Client: The target is a nitroreductase domain-containing protein from Coriobacteriia.

Target sequence: MKTNETIKTILARRSVRSFTDEPIAREDLEAIVACGPWAPSGMNRQEWTFTVVPDRKRIAVLAGVIGEVLGREGYDMYCPAAIVIVSHVKESPWGKQDDSCAMENMMLAATSLGIGSVWINQLEGICDNARIRAQLDAFGIPEDHEVHGLAALGYAADDLRVPVRKDVIRWVE

Starting minibinder: SKKKKGKGGDDDDDAAIEIQKTYIALRIPGRMRFLDFLLKSGDTSEQQQKYIKSTIEDIIKLIASYKALL

Predicted starting complex, target first:
Amino acid sequence: MKTNETIKTILARRSVRSFTDEPIAREDLEAIVACGPWAPSGMNRQEWTFTVVPDRKRIAVLAGVIGEVLGREGYDMYCPAAIVIVSHVKESPWGKQDDSCAMENMMLAATSLGIGSVWINQLEGICDNARIRAQLDAFGIPEDHEVHGLAALGYAADDLRVPVRKDVIRWVE
Amino acid sequence: SKKKKGKGGDDDDDAAIEIQKTYIALRIPGRMRFLDFLLKSGDTSEQQQKYIKSTIEDIIKLIASYKALL
């Protein structure tokens, strides 16, 4: 198969769900989050905001509130070193698609820097819960935004094996 | 068409090994850059010394994992 540095990074990306204790250097977080807004968006509307939370204590508070709201004891978001919250104007016709592209950009950027990532979906559908909204407001996320996903980031604690992929590609001859 | 029967063939095993080598090969320089960041910070705190030690240990483990795929 033909390859280059971009293709290698795409094939190497995997969902990392166990992180070491070390922080991520600010310049690496800046590079990762900078890639998000370069994703395509519906009609180029770019109705998103990217919020970096590099503080483990604030992440743990957010995870605790999510766990209480969802009835999930001990929920900790895998204890990442940092998160990037992608928020989007409510009622956007392309919100999930746009944010998914932005999320993938950031996860590939992290992979290229040797940093692990995983999509965290637990905020989907609960952003208007009063306790959740208070957390988002404290981060400065606009009141008229909702969250479809966030990236949890950190150095992988475990050695992950190559994932299995289904045979899903067909050619029309 | 038997080559499409999943990843059990010799060619599929070779491709999986190459993907795994790439995964580790991206992590090693990433941890080296973080070590360099720590060493250049001038921070002599006990916490920073723990991060330096654990980062070195992780680099050593990654190198061993890469070597095992050669």
């Amino acid at each position: 198969m033909k390859t280059n540095e971009t293709i290698k990074t795409i094939l190497a990306r995997r969902s990392v769900r166990s992180f070491t204790d070390e922080p991520i250097a600010r310049e690496d977080l800046e590079a990762i989050v900078a890639c998000g807004p370069w994703a395509p968006s519906g009609m180029n509307r770019q109705e998103w905001t990217f919020t970096v939370v590099p503080d483990r204590k604030r992440i743990a508070v957010l995870a605790g509130v999510i766990g209480e709201v969802l009835g999930r004891e001990g929920y900790d978001m895998y204890c990442p070193a940092a998160i990037v919250i992608v928020s989007h104007v409510k009622e956007s016709p392309w919100g999930k698609q746009d944010d998914s592209c932005a999320m993938e950009n950031m996860m590939l950027a992290a992979t290229s820097l040797g940093i692990g990532s995983v999509w965290i979906n637990q905020l989907e559908g609960i952003c208007d819960n009063a306790r959740i909204r208070a957390q988002l407001d404290a981060f400065g996320i606009p009141e008229d935004h909702e969250v479809h996903g966030l990236a949890a980031l950190g150095y992988a604690a475990d050695d992950l094996r190559v994932p299995v992929r289904k045979d899903v590609i067909r050619w029309v001859e | 068409s038997k080559k499409k029967k999943g990843k059990g063939g010799d060619d599929d095993d070779d491709a999986a090994i190459e993907i795994q080598k790439t995964y580790i090969a991206l992590r090693i320089p990433g941890r080296m850059r973080f070590l360099d960041f720590l060493l250049k910070s001038g921070d002599t705190s006990e916490q920073q010394q723990k991060y330096i030690k654990s980062t070195i240990e992780d680099i050593i483990k990654l190198i061993a994992s890469y070597k095992a795929l050669l």

Consultant: All structures and binding effects here are computed predictions, untested by experiment.

Client: The first step is R31→L with F34→M. Binder R31 forms a salt bridge with target E22 and touches Y155, while F34 rests against target E22, P23 and Y155. Is binding enhanced?

Consultant: No, it is predicted to be greatly diminished, with no reliable placement on the target. Losing the charge pair may contribute. The starting design remains the parent sequence.

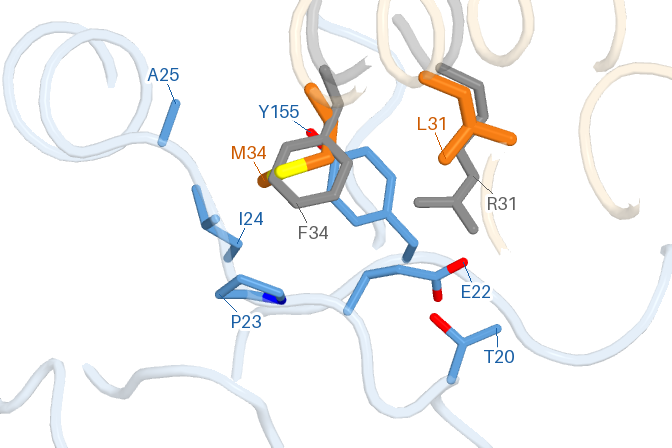
R31→L and F34→M near target E22, P23 and Y155, with old side chains gray, new ones orange and target residues blue. Throughout, dashed lines are the polar contacts of just the one model drawn; the description keeps to bonds found in a majority of the models.

Client: Up, down or flat: how do A15→F and K61→R affect binding? Neither old residue holds a steady target contact.

Consultant: Up, by prediction. F15 lies against target M1 and L11, and R61 forms a salt bridge with target D159. Binder Y23 also gains contact with target D159 and a hydrogen bond to the L160 backbone. Hydrophobic burial and charge pairing could both help. Both edits enter the parent sequence.

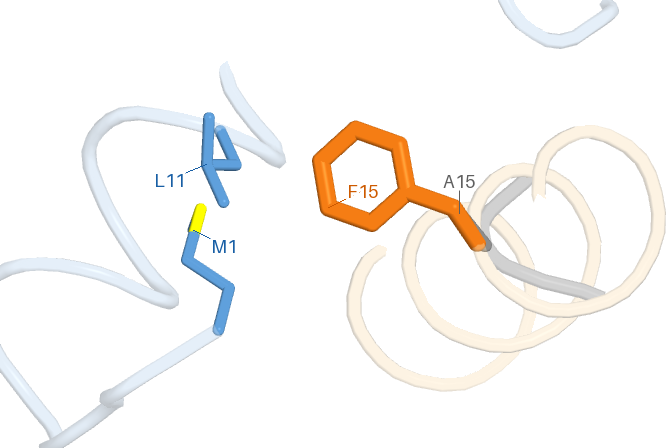
A15→F beside target M1 and L11.

Client: Take F15→M, F34→H, F37→R and Y51→W. F15 touches target M1 and L11, F37 meets target A25, and F34 and Y51 share target E22 and P23. Does this variant outperform the parent sequence?

Consultant: No, it is predicted to underperform badly. R37 pairs with target E27 and D28, and W51 hydrogen-bonds to target D21. However, M15 loses target L11, H34 loses target P23, and binder D58 approaches target E22. Lost packing and repulsion between those acids may outweigh the gains.

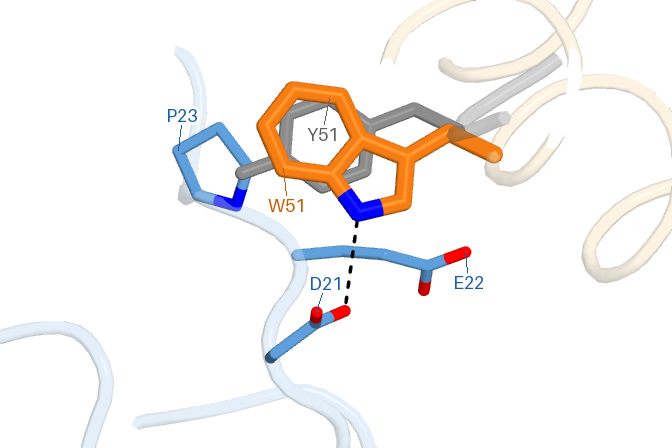
Y51→W beside target D21, E22 and P23.

Client: L26→F, R31→S, F34→H and S54→A: good idea or bad? L26 grazes the target around A12 and T111, while the other three all engage target E22.

Consultant: Bad idea; predicted binding drops steeply, and the binder's position becomes uncertain. Removing both a salt bridge and a hydrogen bond to target E22 is a plausible cause.

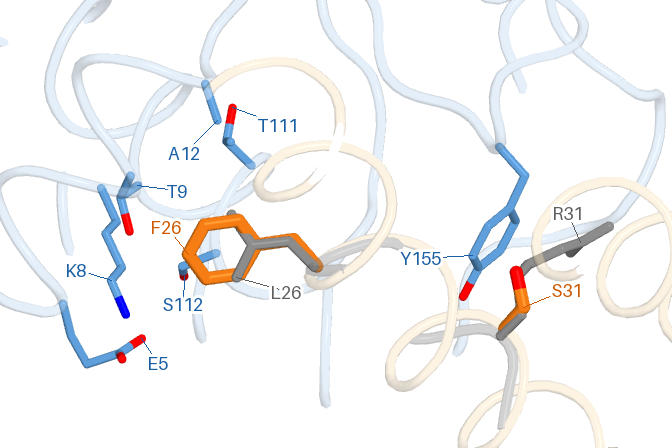
L26→F and R31→S with target T9, A12, T111, S112 and Y155.

Client: Y23 contacts target R14, D159 and L160, and G30 skims target L113, G114 and Y155. Is binding enhanced by Y23→A with G30→A?

Consultant: No, modelled binding is sharply diminished, and no convincing complex emerges. Alanine cannot fill the tyrosine's space, and an added methyl at position 30 might crowd the target.

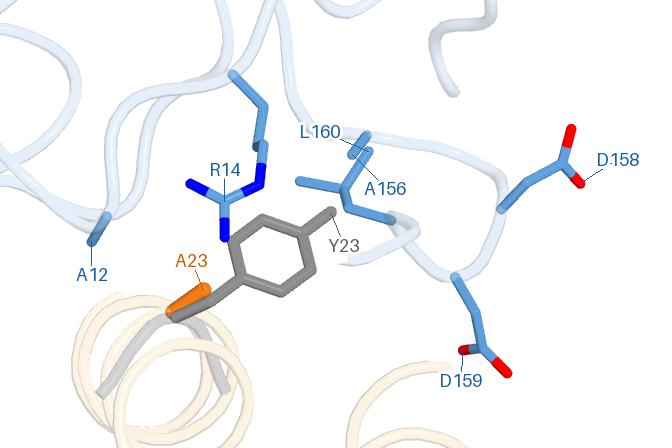
Y23→A near target R14, D159 and L160.

Client: Consider Q20→D, G30→W, F34→M and Y51→L. Q20 hydrogen-bonds to target R14 and the L160 and V162 backbones, G30 lies near target G114, and both aromatics touch target P23. Up, down or flat?

Consultant: Far down in the prediction, without a dependable binding arrangement. Aspartate lacks glutamine's reach and hydrogen-bond donor, and tryptophan may be too bulky at position 30.

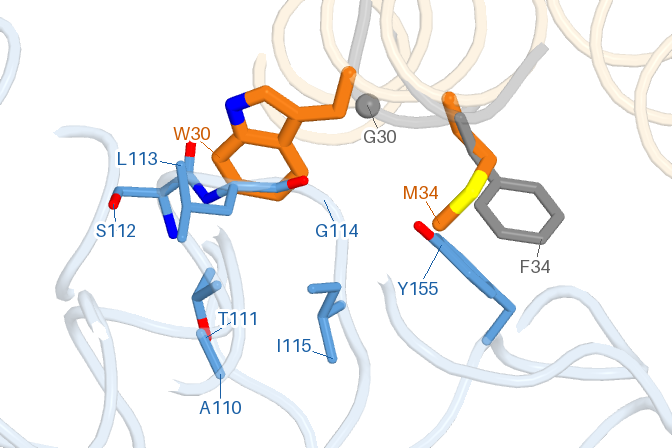
G30→W and F34→M overlaid on the parent sequence's pose, near target L113, G114 and Y155.

Client: F34 sits against target E22, P23 and Y155, and R61 pairs with target D159. Is it correct that F34→I with R61→K outperforms the parent sequence?

Consultant: Incorrect; it is expected to underperform by a wide margin. I34 keeps only target Y155, and K61 has no steady partner. Binder Y23 and F37 lose contacts too, although R33 gains a salt bridge to target D28. Arginine's broader charged group may reach target D159 better than lysine's.

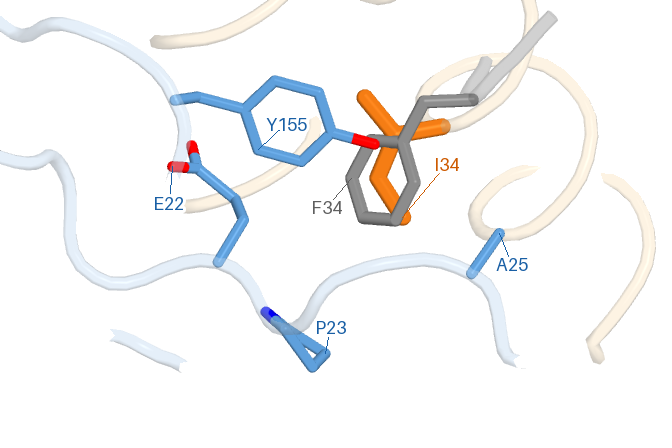
F34→I with target E22, P23, A25 and Y155.

Client: R33 hydrogen-bonds to the backbone of target L113, and Y51 covers target E22 and P23. R33→T with Y51→D: good idea or bad?

Consultant: Bad idea; computed binding falls heavily, leaving the docking unresolved. Threonine is probably too short for that bond, and aspartate would face an acidic target loop.

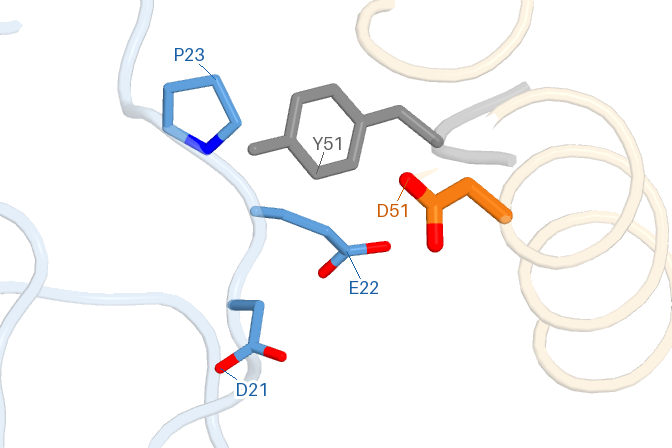
Y51→D beside target D21, E22 and P23.

Client: Is binding enhanced by F15→H, Q20→F, R33→I and F34→V? The old residues' target partners include L11, R14, L113 and Y155, respectively.

Consultant: No, it is predicted to be much diminished, with no trustworthy bound structure. The side chains of F20 and I33 cannot hydrogen-bond, which may be part of the reason.

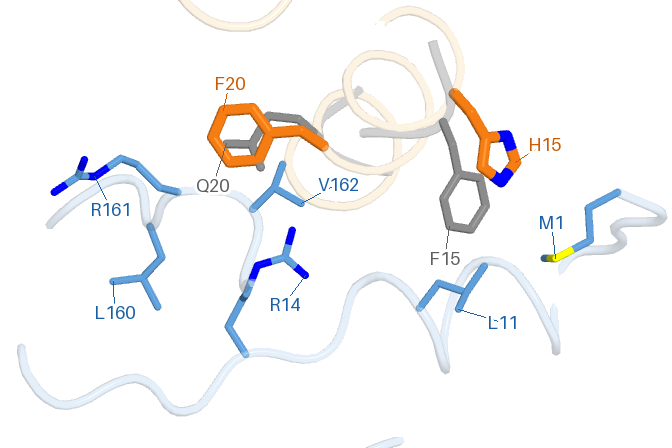
Q20→F and F15→H overlaid on the parent sequence's pose, near target M1, L11, R14 and V162.

Client: Up, down or flat for F37→R, Q47→E, E57→D and R61→K? F37 touches target A25 and R61 pairs with target D159, while binder Q47 and E57 lack steady partners.

Consultant: Well down, as modelled. R37 again bridges to target E27 and D28, but the R61 bridge disappears, binder Y23 loses contacts, and binder D58 nears target E22. The new charge pairs apparently cannot compensate.

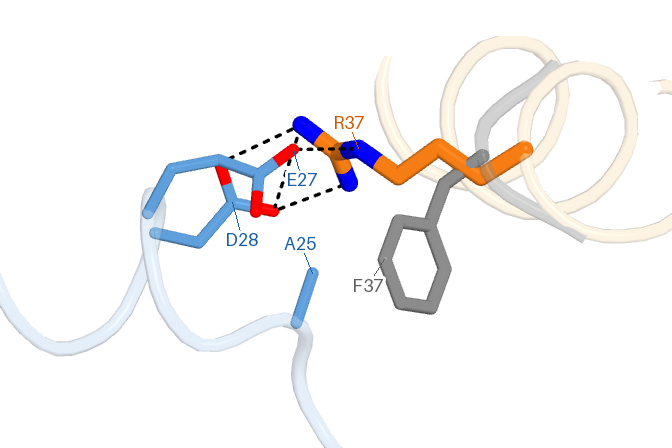
F37→R with target A25, E27 and D28.

Client: A16 brushes target V162, and Y23 contacts target R14 and D159 and bonds to the L160 backbone. Does A16→G with Y23→F outperform the parent sequence?

Consultant: No, it greatly underperforms in the prediction. G16 still brushes target V162, and F23 touches target A12, R14 and L160 through V162, without the hydrogen bond. Binder Q20 loses bonds to target R14 and V162, and binder R27 trades its target D159 bridge for a bond to the A156 backbone. The missing hydroxyl may shift this network, or glycine may loosen the helix.

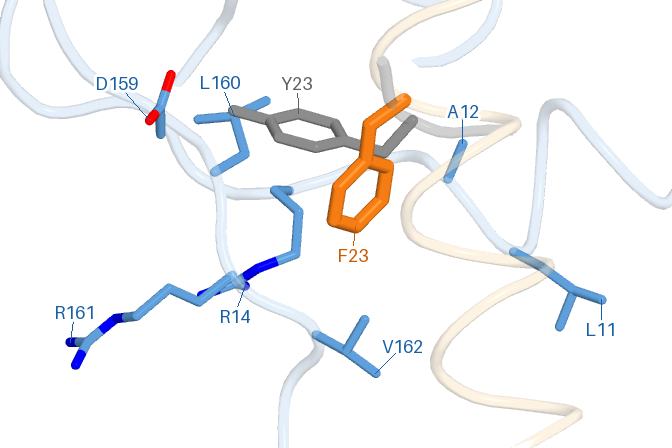
Y23→F among target A12, R14, L160, R161 and V162.

Client: I24→V, R33→D, Y51→M and L62→K: good idea or bad? I24 and, faintly, L62 touch target D159. R33 bonds to target L113, and Y51 meets target E22 and P23.

Consultant: Bad idea; expected binding plunges, and no clear fit appears. One possibility is that the reversed charge at position 33 repels target D28.

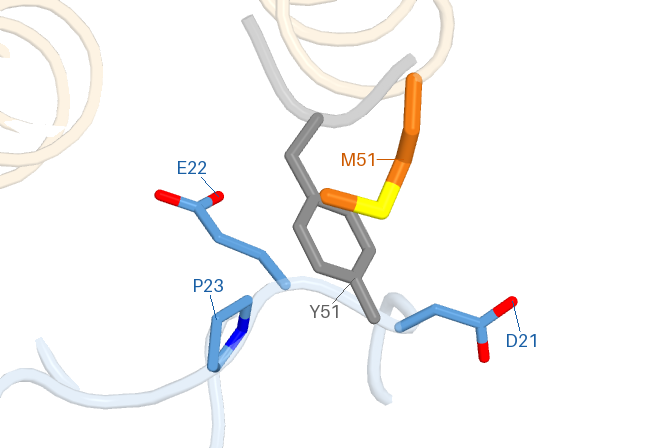
Y51→M beside target D21, E22 and P23.

Client: Q20 and Y23 engage target R14 and L160, T22 touches target K8, and I24 touches target D159. Is binding enhanced by Q20→Y, T22→Q, Y23→D and I24→Y?

Consultant: No, predicted binding is severely diminished, and the binder cannot be placed with confidence. Reshaping this much of the first helix probably disrupts packing and hydrogen bonding together.

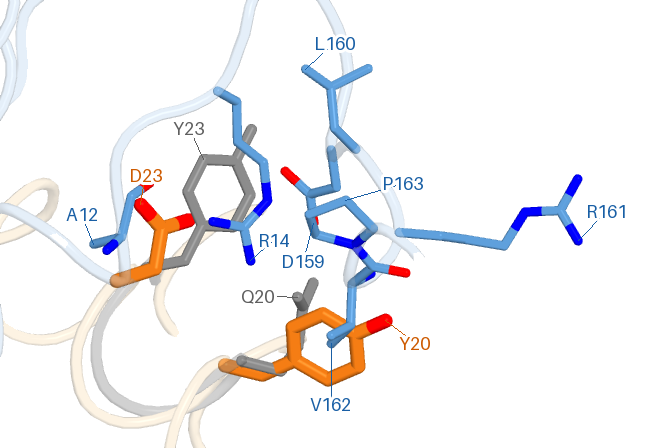
Y23→D and Q20→Y overlaid on the parent sequence's pose, near target R14, D159, L160 and V162.

Client: Now I19→N, F37→V, Y51→K and R61→I. I19 nestles against target L11 and V162, and the others contact target A25, P23 and D159, respectively. Up, down or flat?

Consultant: Steeply down, with no settled orientation in the prediction. A polar side chain on a hydrophobic patch and the loss of R61's charge are both plausible costs.

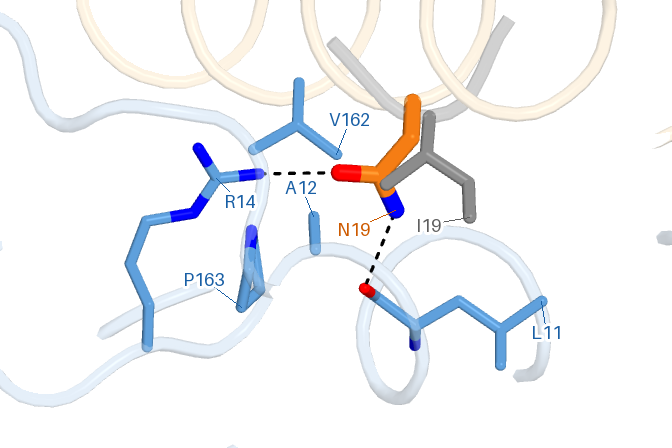
I19→N near target L11, R14 and V162.

Client: F15 and I19 share target L11, I24 meets target D159, and R31 pairs with target E22. Is it correct that F15→L, I19→D, I24→Y and R31→Y together outperform the parent sequence?

Consultant: Incorrect; the variant is predicted to fall far short, and its contacts are uncertain. Burying aspartate at position 19 is probably costly, and tyrosine cannot replace R31's salt bridge.

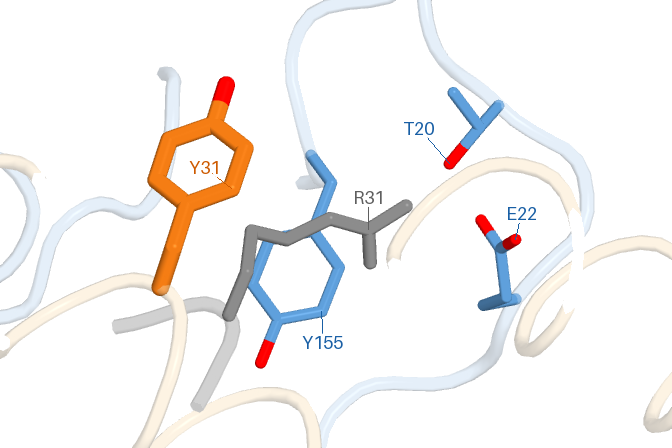
R31→Y overlaid on the parent sequence's pose, near target T20, E22 and Y155.

Client: Y23 lies along target R14, D159 and L160, while R27 touches target G114 and pairs with D159. Y23→E with R27→L: good idea or bad?

Consultant: Bad idea; modelled binding drops sharply, with no well-defined complex. Adding an acid and removing a base near target D159 likely makes the charges less compatible.

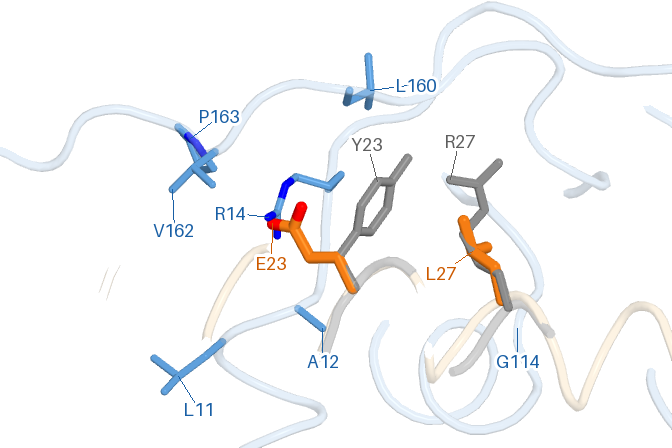
Y23→E and R27→L overlaid on the parent sequence's pose, near target R14, G114 and L160.

Client: F15 covers target M1 and L11, and Y23 bonds to the target's L160 backbone. Is binding enhanced by F15→Y with Y23→F?

Consultant: No, it is computed to be greatly diminished. Y15 keeps only target M1, and F23 touches target A12, R14 and L160 without the bond. Binder I19 loses target L11 and Q20 loses its bond to target V162, though R33 gains a bridge to target D28. Poorer coverage of target L11 may matter, but neither edit is isolated.

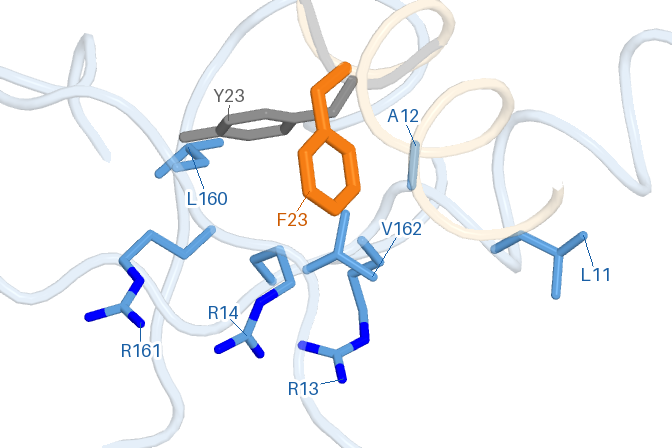
Y23→F among target L11, A12, R14 and L160.

Client: Up, down or flat for A16→V, L26→F, F34→G and Y51→W? A16 grazes target V162, L26 skims the target around A12 and T111, and F34 and Y51 share target E22 and P23.

Consultant: Up, by prediction, so this becomes the parent sequence. V16 rests on target V162, F26 fits against target T9, A12, T111 and S112, and W51 adds a hydrogen bond to target D21. G34 hardly reaches the target. Binder R27 gains bonds to the target's A156 and D158 backbones, while binder Q20 and Y23 lose theirs to target V162 and L160, respectively.

Larger side chains probably fill loosely occupied space. Yet L26→F and Y51→W each also appear in a much poorer variant, alongside F34→H, so context seems to matter and no single edit earns the credit.

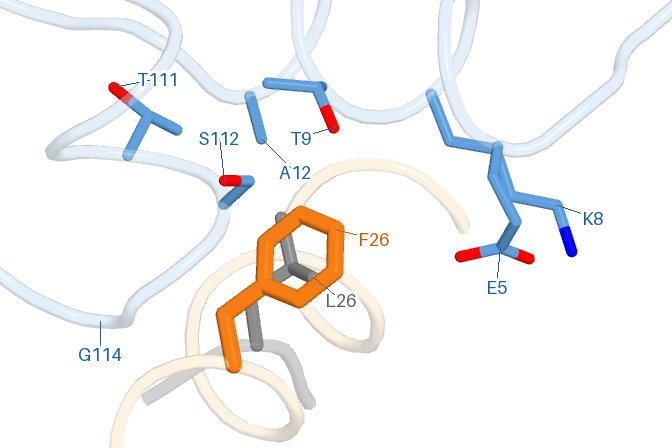
L26→F with target T9, A12, T111 and S112.

Client: Which design is best overall?

Consultant: That last one, predicted to bind far better than the start. It carries A15→F, A16→V, L26→F, F34→G, Y51→W and K61→R.

Final sequence: SKKKKGKGGDDDDDFVIEIQKTYIAFRIPGRMRGLDFLLKSGDTSEQQQKWIKSTIEDIIRLIASYKALL

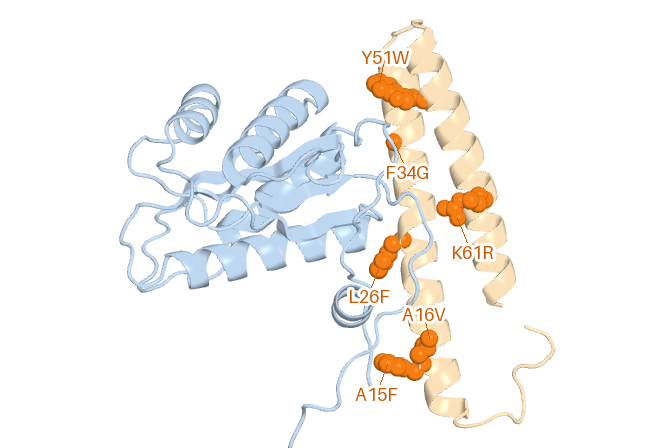
The whole final complex, with the target pale blue, the binder pale orange and side chains that differ from the start as orange spheres.

Client: What does this target want from a binder?

Consultant: Every step combines edits, so individual preferences are inferences. The predictions favor hydrophobic side chains along the binder's first helix: F15, V16 and I19 over the target's M1, L11 and V162 patch, F26 against target A12 and T111, and F37 by target A25. They favor keeping Q20 and Y23 beside target R14, whereas position 34 can do without a side chain in the final combination.

They also favor arginines and hydrogen-bond donors facing the target's acids: binder R27, R61 and S65 at target D159, binder R31 and S54 at target E22, binder R33 at target D28, and binder W51 at target D21.

They disfavor variants with acids at binder positions 20, 23, 33 or 51, polar residues at 19, anything larger than glycine at 30, or lysine at 61. Extra salt bridges, such as R37's, bring no predicted gain in variants that also give up existing contacts.